A binder for this site has to solve a mixed chemical problem: it must cover exposed hydrophobic side chains while accommodating the charges and backbone polar groups around them, all of which give up water when a complex forms. The target was a PTS sugar transporter subunit IIA from Lacrimispora sp. Every structure and every effect on binding described here was predicted by computer, not measured.

Target sequence: MLKEMLKNKITVMNQAGGWQEAIRIAAVPLLEEEFIQGEYVNAMINSVQENGPYIVILPQIAIPHARPENGVLKTGLSMLKLSDSVVFPGSIEVRLLIILAAKDSDRHMELISELAEVLMEDDIVNGILAAKVPEEIMELL

Starting design: MMKELEEKFKKKIEELLQEYFKKLREIKENFGSPEARRAFRELLREYFKRLEEAMRKFREEKKKAEAQ

The two are predicted to dock like this:
């Protein structure tokens, strides 16, 4: 399920110009395929500014998300892996951003649980963080 | 009033995050058993449920304050 959802939605880069830009870059595949509208990207950024880094639920990993009524058109995921971390509010370093867009709360929790359980495996996370191209990440999922 | 609401809310979020990571660390020490995996899924559900409740309360309090 995660592998299919992330097909052609993984970006690998060296660095971003900050955590807000990292969210914008991570969201591009979902914007281009009309999974989300631009207001959802703004909602995710505003949520971190207003609520703090509550979306960093594993070391170096953020799962940005916002309310579905703020521009979610289809349920989807995208991923941005950075070689150099960005710093989120609260001085928290992040190298892996996974944008989560879900149409309803049950689907939202299902995706978060599945993502987080996979990302509890150190070998998988280490492989993702070492990847040089999206295909290497796809093979680990 | 609005600043006080925001500070109280951010403190609540910080407390929930700290509690979450404390429990996460305990689960990760033994991660691999079916029991640990179930505990992790339950921890995630509880964390996001409590987050949603706190955010909902803050939105309602903020809306009330702005209407006055």
């Amino acid at each position: 399920m995660l592998k299919e959802m992330l097909k052609n939605k993984i970006t690998v880069m060296n660095q971003a110009g900050g955590w807000q830009e990292a969210i914008r870059i991570a969201a591009v595949p979902l914007l281009e395929e009309e999974f989300i509208q631009g207001e959802y990207v703004n909602a995710m950024i505003n949520s971190v500014q207003e609520n703090g880094p509550y979306i960093v639920i594993l070391p170096q990993i953020a799962i940005p998300h916002a309310r579905p009524e703020n521009g979610v058109l289809k349920t989807g995921l995208s991923m941005l892996k950075l070689s150099d971390s960005v710093v989120f509010p609260g001085s928290i370093e992040v190298r892996l951003l996974i944008i989560l867009a879900a149409k309803d709360s049950d689907r939202h929790m299902e995706l978060i649980s599945e993502l987080a359980e996979v990302l509890m495996e150190d070998d998988i996370v280490n492989g993702i963080l070492a990847a040089k191209v999206p295909e290497e990440i796809m093979e680990l999922l | 009033m609005m600043k006080e609401l925001e500070e109280k809310f951010k403190k609540k979020i910080e407390e929930l995050l700290q509690e979450y990571f404390k429990k996460l660390r305990e689960i990760k020490e033994n991660f691999g058993s079916p029991e640990a995996r179930r505990a992790f899924r339950e921890l995630l559900r509880e964390y996001f449920k409590r987050l949603e409740e706190a955010m909902r309360k803050f939105r309602e309090e903020k809306k009330k304050a702005e209407a006055q």

The starting design was a 68-residue minibinder with two helices. Its first helix lay mainly against the target loop carrying Val56, Ile57 and Leu58. Its second reached both the target's Tyr54 and the helix running through Met109 to Met120. Each mutant was made from the best design so far and compared with it.

The first mutant, F48A/M55Q, greatly underperformed the starting design in silico. The binder's Phe48 had packed against the target's Ile57, His65, Met109 and Ile112, and its Met55 against Asn51 and Tyr54. The mutant could not be placed on the target with confidence. Removing an aromatic ring and making a hydrophobic side chain polar probably cost too much packing, although the two effects could not be separated.

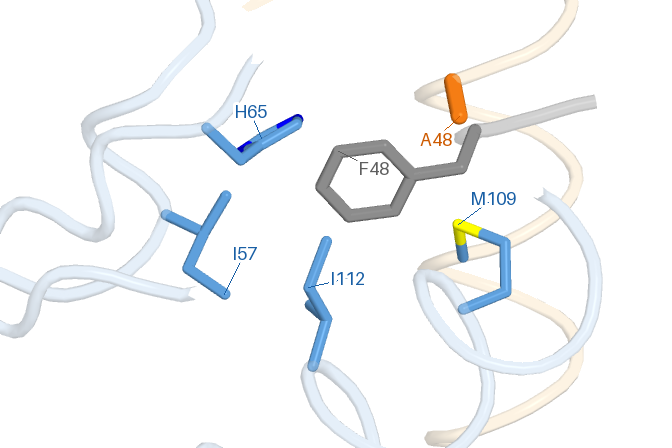
F48A with the target's Ile57, His65, Met109 and Ile112; in close-ups the old side chain is gray, the new one orange and the target's residues blue. Throughout, dashed lines are the polar contacts of just the one model drawn; only those that persist from model to model count as bonds in the text.

With S33R, predicted binding was much weaker. Ser33, in the binder's second helix, had made no consistent contact with the target, yet the arginine mutant had no reliable binding position. The contacts offered no explanation.

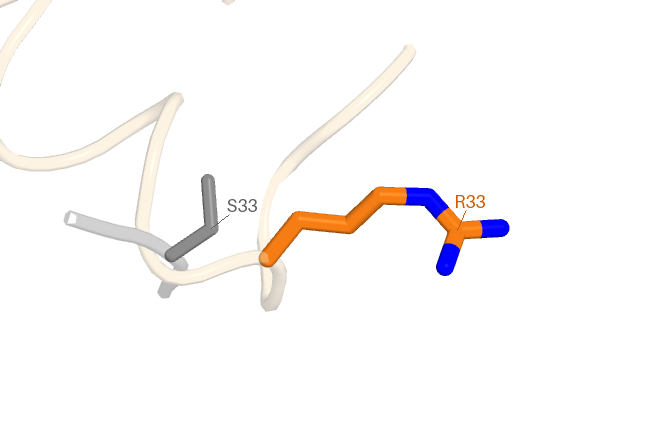
S33R, with no target residue near enough to be drawn.

K10R, in the first helix, was expected to hurt. The lysine had grazed the target's Gln49 and Glu50, while the arginine grazed only Glu50. Farther away, the binder's Leu24 and Lys28 lost their packing on the target's Met120, and its Arg37 took up contact there. The loss may have reflected this rearrangement more than local chemistry, and the starting design was retained.

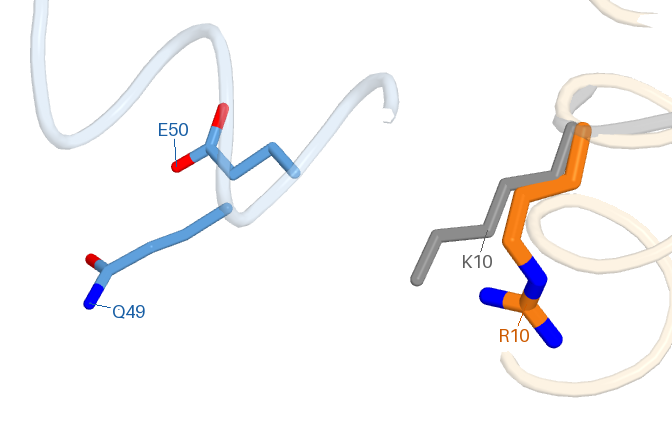
K10R beside the target's Gln49 and Glu50.

The modelled interface deteriorated sharply with L44R/Y47P. The binder's Leu44 had rested on the target's Ser113, and its Tyr47 had hydrogen-bonded to the backbone of Tyr54; afterwards, no dependable arrangement of the complex emerged. Arginine brought a charge to a packing position, while proline removed the hydroxyl and tends to break helices. Either could have been responsible.

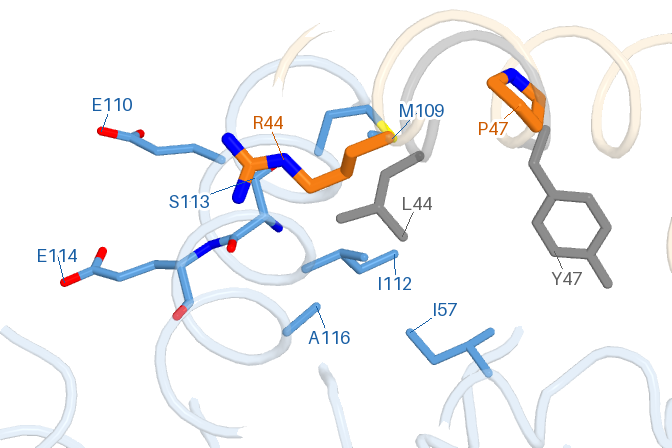
L44R/Y47P, laid onto the earlier design's pose, with the target's Ile57, Met109, Ile112, Ser113 and Ala116 among the residues drawn.

L44I also underperformed in silico. The side chain's contact moved from the target's Ser113 to Ala116. Isoleucine is as hydrophobic as leucine but branches closer to the backbone, so shape appeared to matter here.

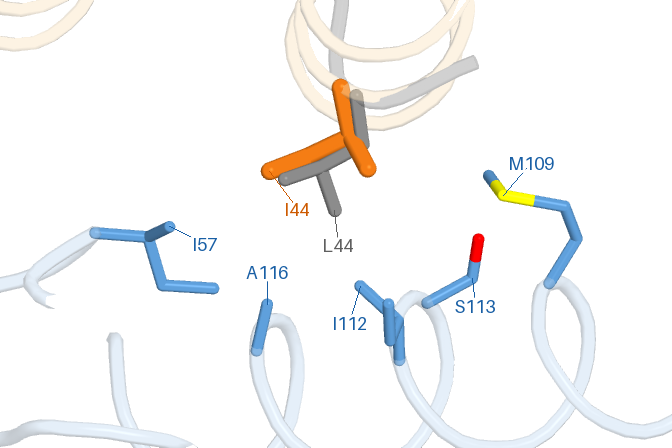
L44I near the target's Ile57, Met109, Ile112, Ser113 and Ala116.

R59E made predicted binding stronger. The binder's Arg59 had sat close to the target's Arg67, one positive charge beside another. Glutamate touched Arg67 only lightly, so relief of repulsion was a likelier explanation than a new bond. The binder's Ile13 and Leu17 also settled onto the target's Tyr54, although its Lys28 lost a salt bridge to Asp122. This mutant became the best design so far.

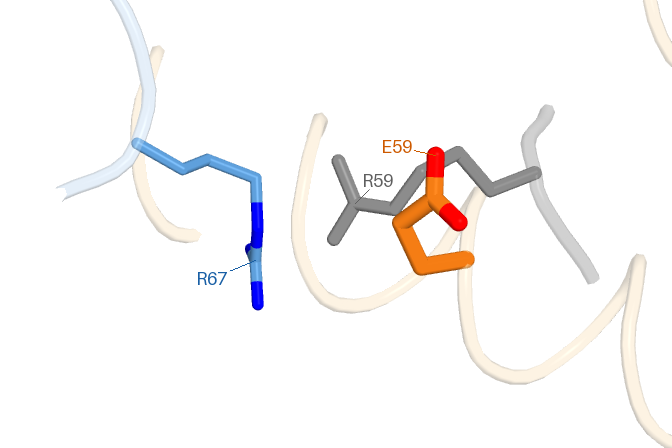
R59E next to the target's Arg67.

For F40L/R41H/L44I/E52T, predicted binding was weaker. The binder's Phe40 had covered the target's Leu58, Ala116, Leu119 and Met120, whereas leucine reached only Ala116 and Glu117. His41 replaced a salt bridge to the target's Glu117 with a hydrogen bond, Ile44 kept only Ile112 as a partner, and Thr52 lost a hydrogen bond to Ser105. The binder also shifted on the target. Thinner packing was a plausible cause, but no single substitution could be blamed, and none was kept.

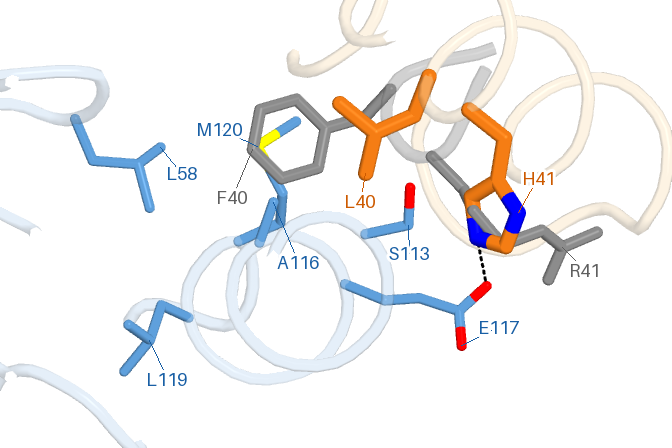
F40L/R41H with the target's Leu58, Ser113, Ala116, Glu117, Leu119 and Met120.

R37W/L51V was expected to hurt badly. Tryptophan still packed on the target's Met120 but could not reproduce the arginine's salt bridge to Glu121. The smaller Val51 still touched the target's Tyr54, but the binder's Ile13 and Leu17 left that ring. New salt bridges from the binder's Glu52 and Glu59 to the target's Arg67 apparently could not compensate.

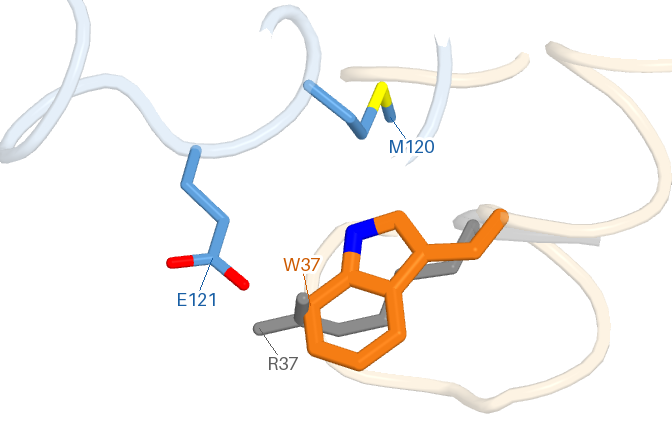
R37W beside the target's Met120 and Glu121.

S33R, now tested in the design carrying R59E, left predicted binding essentially unchanged and was not adopted. Neither serine nor arginine engaged the target consistently. The earlier loss therefore did not seem to reflect a general intolerance of arginine at this position.

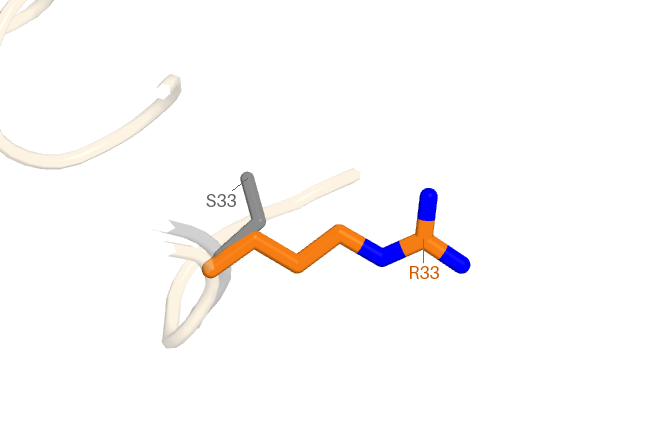
S33R, with no target residue within drawing distance.

The modelled interface improved with K10R/R45V, and both substitutions were carried forward. The binder's Arg10 hydrogen-bonded to the backbone of the target's Glu50, which lysine had only brushed. Its Val45 exchanged the arginine's hydrogen bonds to the target's Met109 backbone and Ser113 for packing on Met109, Ile112 and Ser113. A compact hydrophobic group may suit this largely nonpolar patch. K10R alone had been unfavorable, but in a different background, so valine could not be given sole credit.

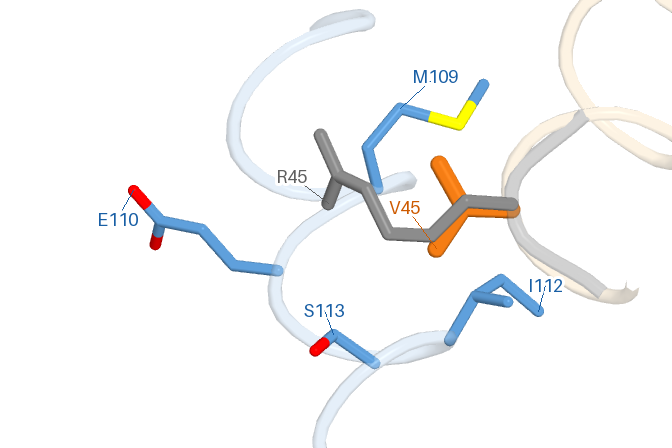
R45V against the target's Met109, Glu110, Ile112 and Ser113.

F21E/R37K/Y47F/L51K fell far short of the best design so far in silico. The binder's Glu21 abandoned the target's Ile57, and its Phe47, lacking a hydroxyl, lost the hydrogen bond to the Tyr54 backbone and most of its packing. Lys51 gained a hydrogen bond to that backbone, while Lys37 preserved the contacts with the target's Met120 and Glu121. The damage probably arose along the target loop, where charges had replaced hydrophobic side chains.

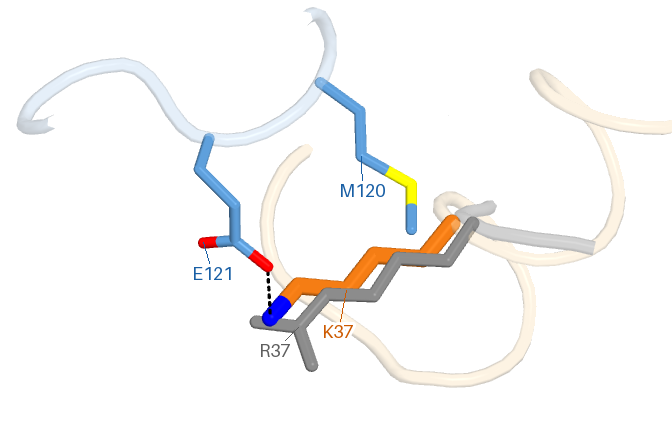
R37K near the target's Met120 and Glu121.

Predicted binding dropped steeply with M55I. Isoleucine packed on the target's Tyr54 as methionine had, but the binder's Leu17 lost contact with that ring, and its Phe48 with the target's His108. The branched side chain may have disturbed neighboring packing in this background, although such modest changes hardly explained so large a loss.

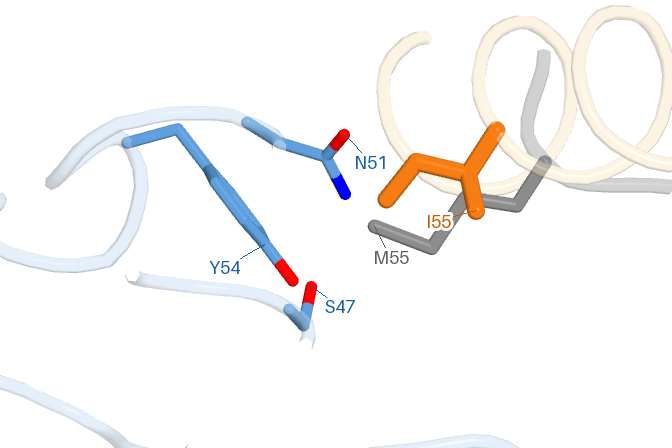
M55I with the target's Ser47, Asn51 and Tyr54.

F9H/L17M/S33R/L51I outperformed its parent in silico and became the best design so far. The binder's His9 hydrogen-bonded to the target's Asn51, where phenylalanine had only packed, and its flexible Met17 reached Pro53 as well as Tyr54. Arg33 now formed a salt bridge with the target's Glu121 and a hydrogen bond to the Met120 backbone. The binder's Ile51 stayed on the target's Tyr54, where its Tyr47 and Phe48 added packing as Ile13 withdrew. Better coverage of the ring and better polar pairing could both have contributed.

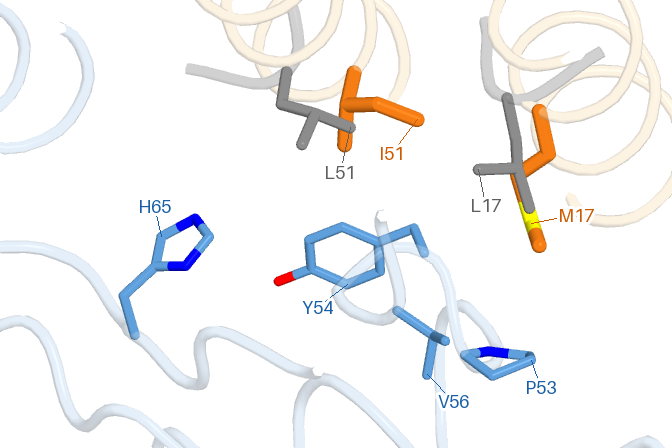
L17M/L51I around the target's Pro53, Tyr54, Val56 and His65.

E46D/M55I made no appreciable difference to the modelled interface and was not kept. Binder position 46 had no lasting target contact with either acid, and Ile55 retained methionine's packing on the target's Asn51 and Tyr54. Isoleucine was now tolerated, perhaps because the binder residues around Tyr54 had changed.

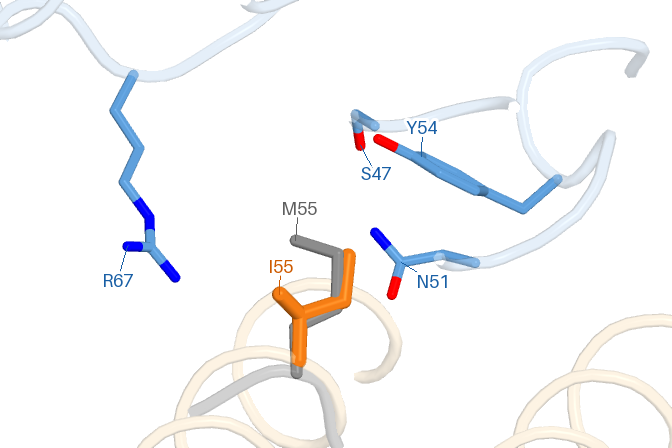
M55I near the target's Ser47, Asn51, Tyr54 and Arg67.

L24Y/R33Q performed about as well as the best design so far in silico, without replacing it. The binder's Tyr24 packed on the target's Leu58, which leucine had only skimmed, while Gln33 gave up the arginine's bonds to Met120 and Glu121. Either a gain offset a loss or neither mattered much.

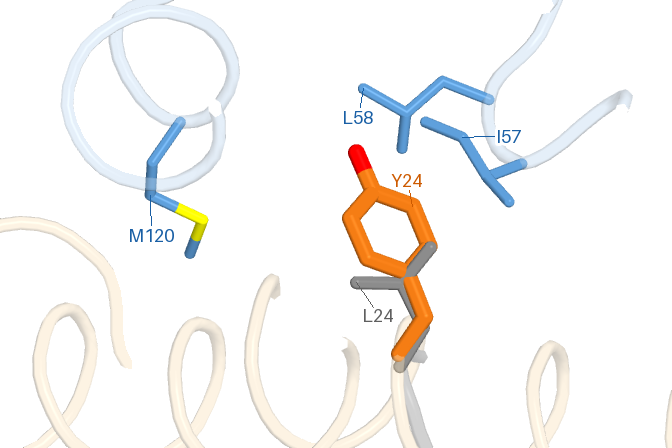
L24Y with the target's Ile57, Leu58 and Met120.

A65L was expected neither to help nor to hurt, and was set aside. At the far end of the binder's second helix, neither side chain made a persistent target contact, so the added hydrophobic surface presumably had nothing to cover.

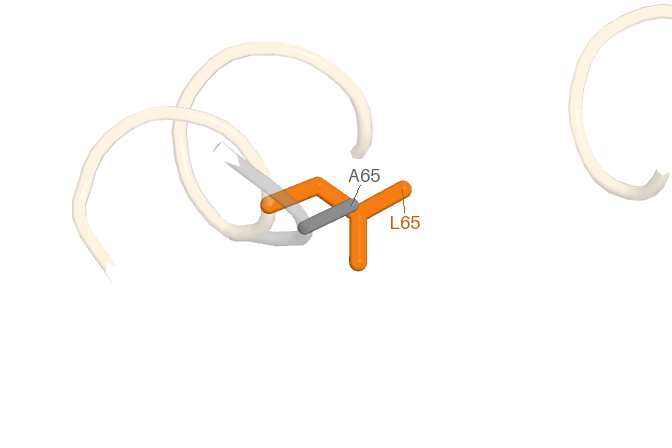
A65L, with no target residue close enough to appear.

Predicted binding held level with Q18A/M55I, which was also left behind. Binder position 18 stayed clear of the target before and after, and Ile55, like methionine, packed on the target's Asn51 and Tyr54. This supported the inference that tolerance of isoleucine depended on the background.

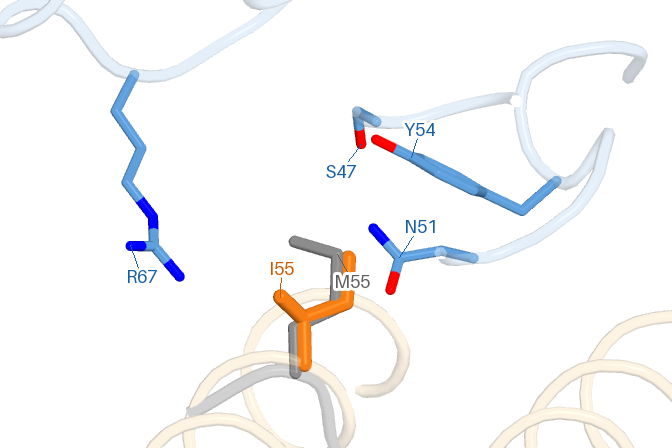
M55I alongside the target's Ser47, Asn51, Tyr54 and Arg67.

With R33Q/L44M/Y47F/M55Q, the modelled interface deteriorated. The binder's Met44 added the target's Ala116 to its contacts with Ile57 and Ile112, but Gln33 lost the bonds to Met120 and Glu121. Phe47 kept the target's Ile57 while losing both packing and hydrogen bonding to Tyr54, and Gln55 only skirted Ser47, Asn51 and Tyr54. The binder's Glu52 also lost its salt bridge to the target's Arg67. Since R33Q had been tolerated in another combination, the loosened hold on Tyr54 was a reasonable suspect.

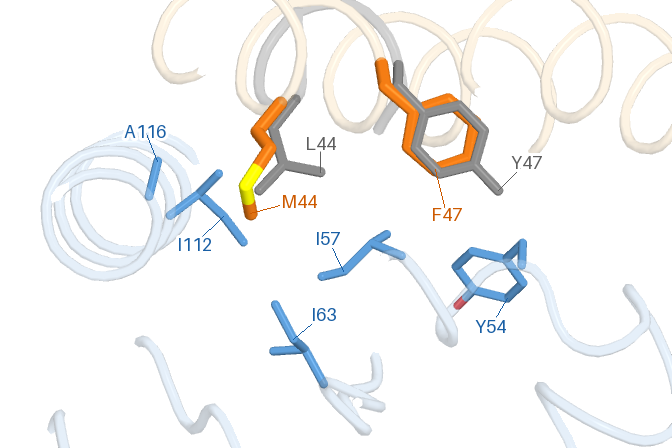
L44M/Y47F with the target's Tyr54, Ile57, Ile63, Ile112 and Ala116.

The best design overall carried F9H/K10R/L17M/S33R/R45V/L51I/R59E. Its predicted binding was far stronger than that of the starting design, and its interface was modelled with confidence.

Final design: MMKELEEKHRKKIEELMQEYFKKLREIKENFGRPEARRAFRELLVEYFKRIEEAMRKFEEEKKKAEAQ

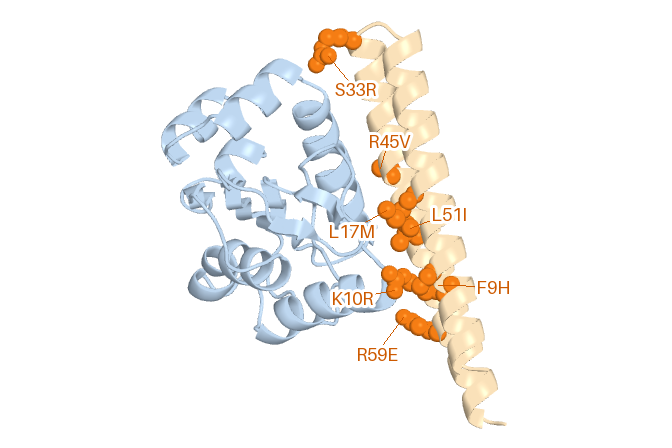
The final complex, with the target pale blue, the binder pale orange and the side chains that differ from the start as orange spheres.

Taken together, the predictions favored a hydrophobic center built around the target's Tyr54, Ile57 and Ile112. On the binder, this meant aromatic rings at 21, 40 and 48, leucine at 44, a compact valine at 45, and nonpolar side chains at 17, 51 and 55 surrounding the target's Tyr54. The binder's Tyr20 and Tyr47 combined packing with hydrogen bonds to the target loop's backbone. Much of this evidence came from combined substitutions, so individual preferences remained inferences.

At the edges, the predictions favored complementary polarity: acidic binder residues at 52 and 59 facing the target's Arg67, basic ones at 37 and 41 facing Glu117 and Glu121, and a hydrogen-bonding residue at 9 beside Asn51. They disfavored a positive charge at binder position 59, and mutants that shrank the central side chains, made them polar, removed the Tyr47 hydroxyl or put proline into the second helix.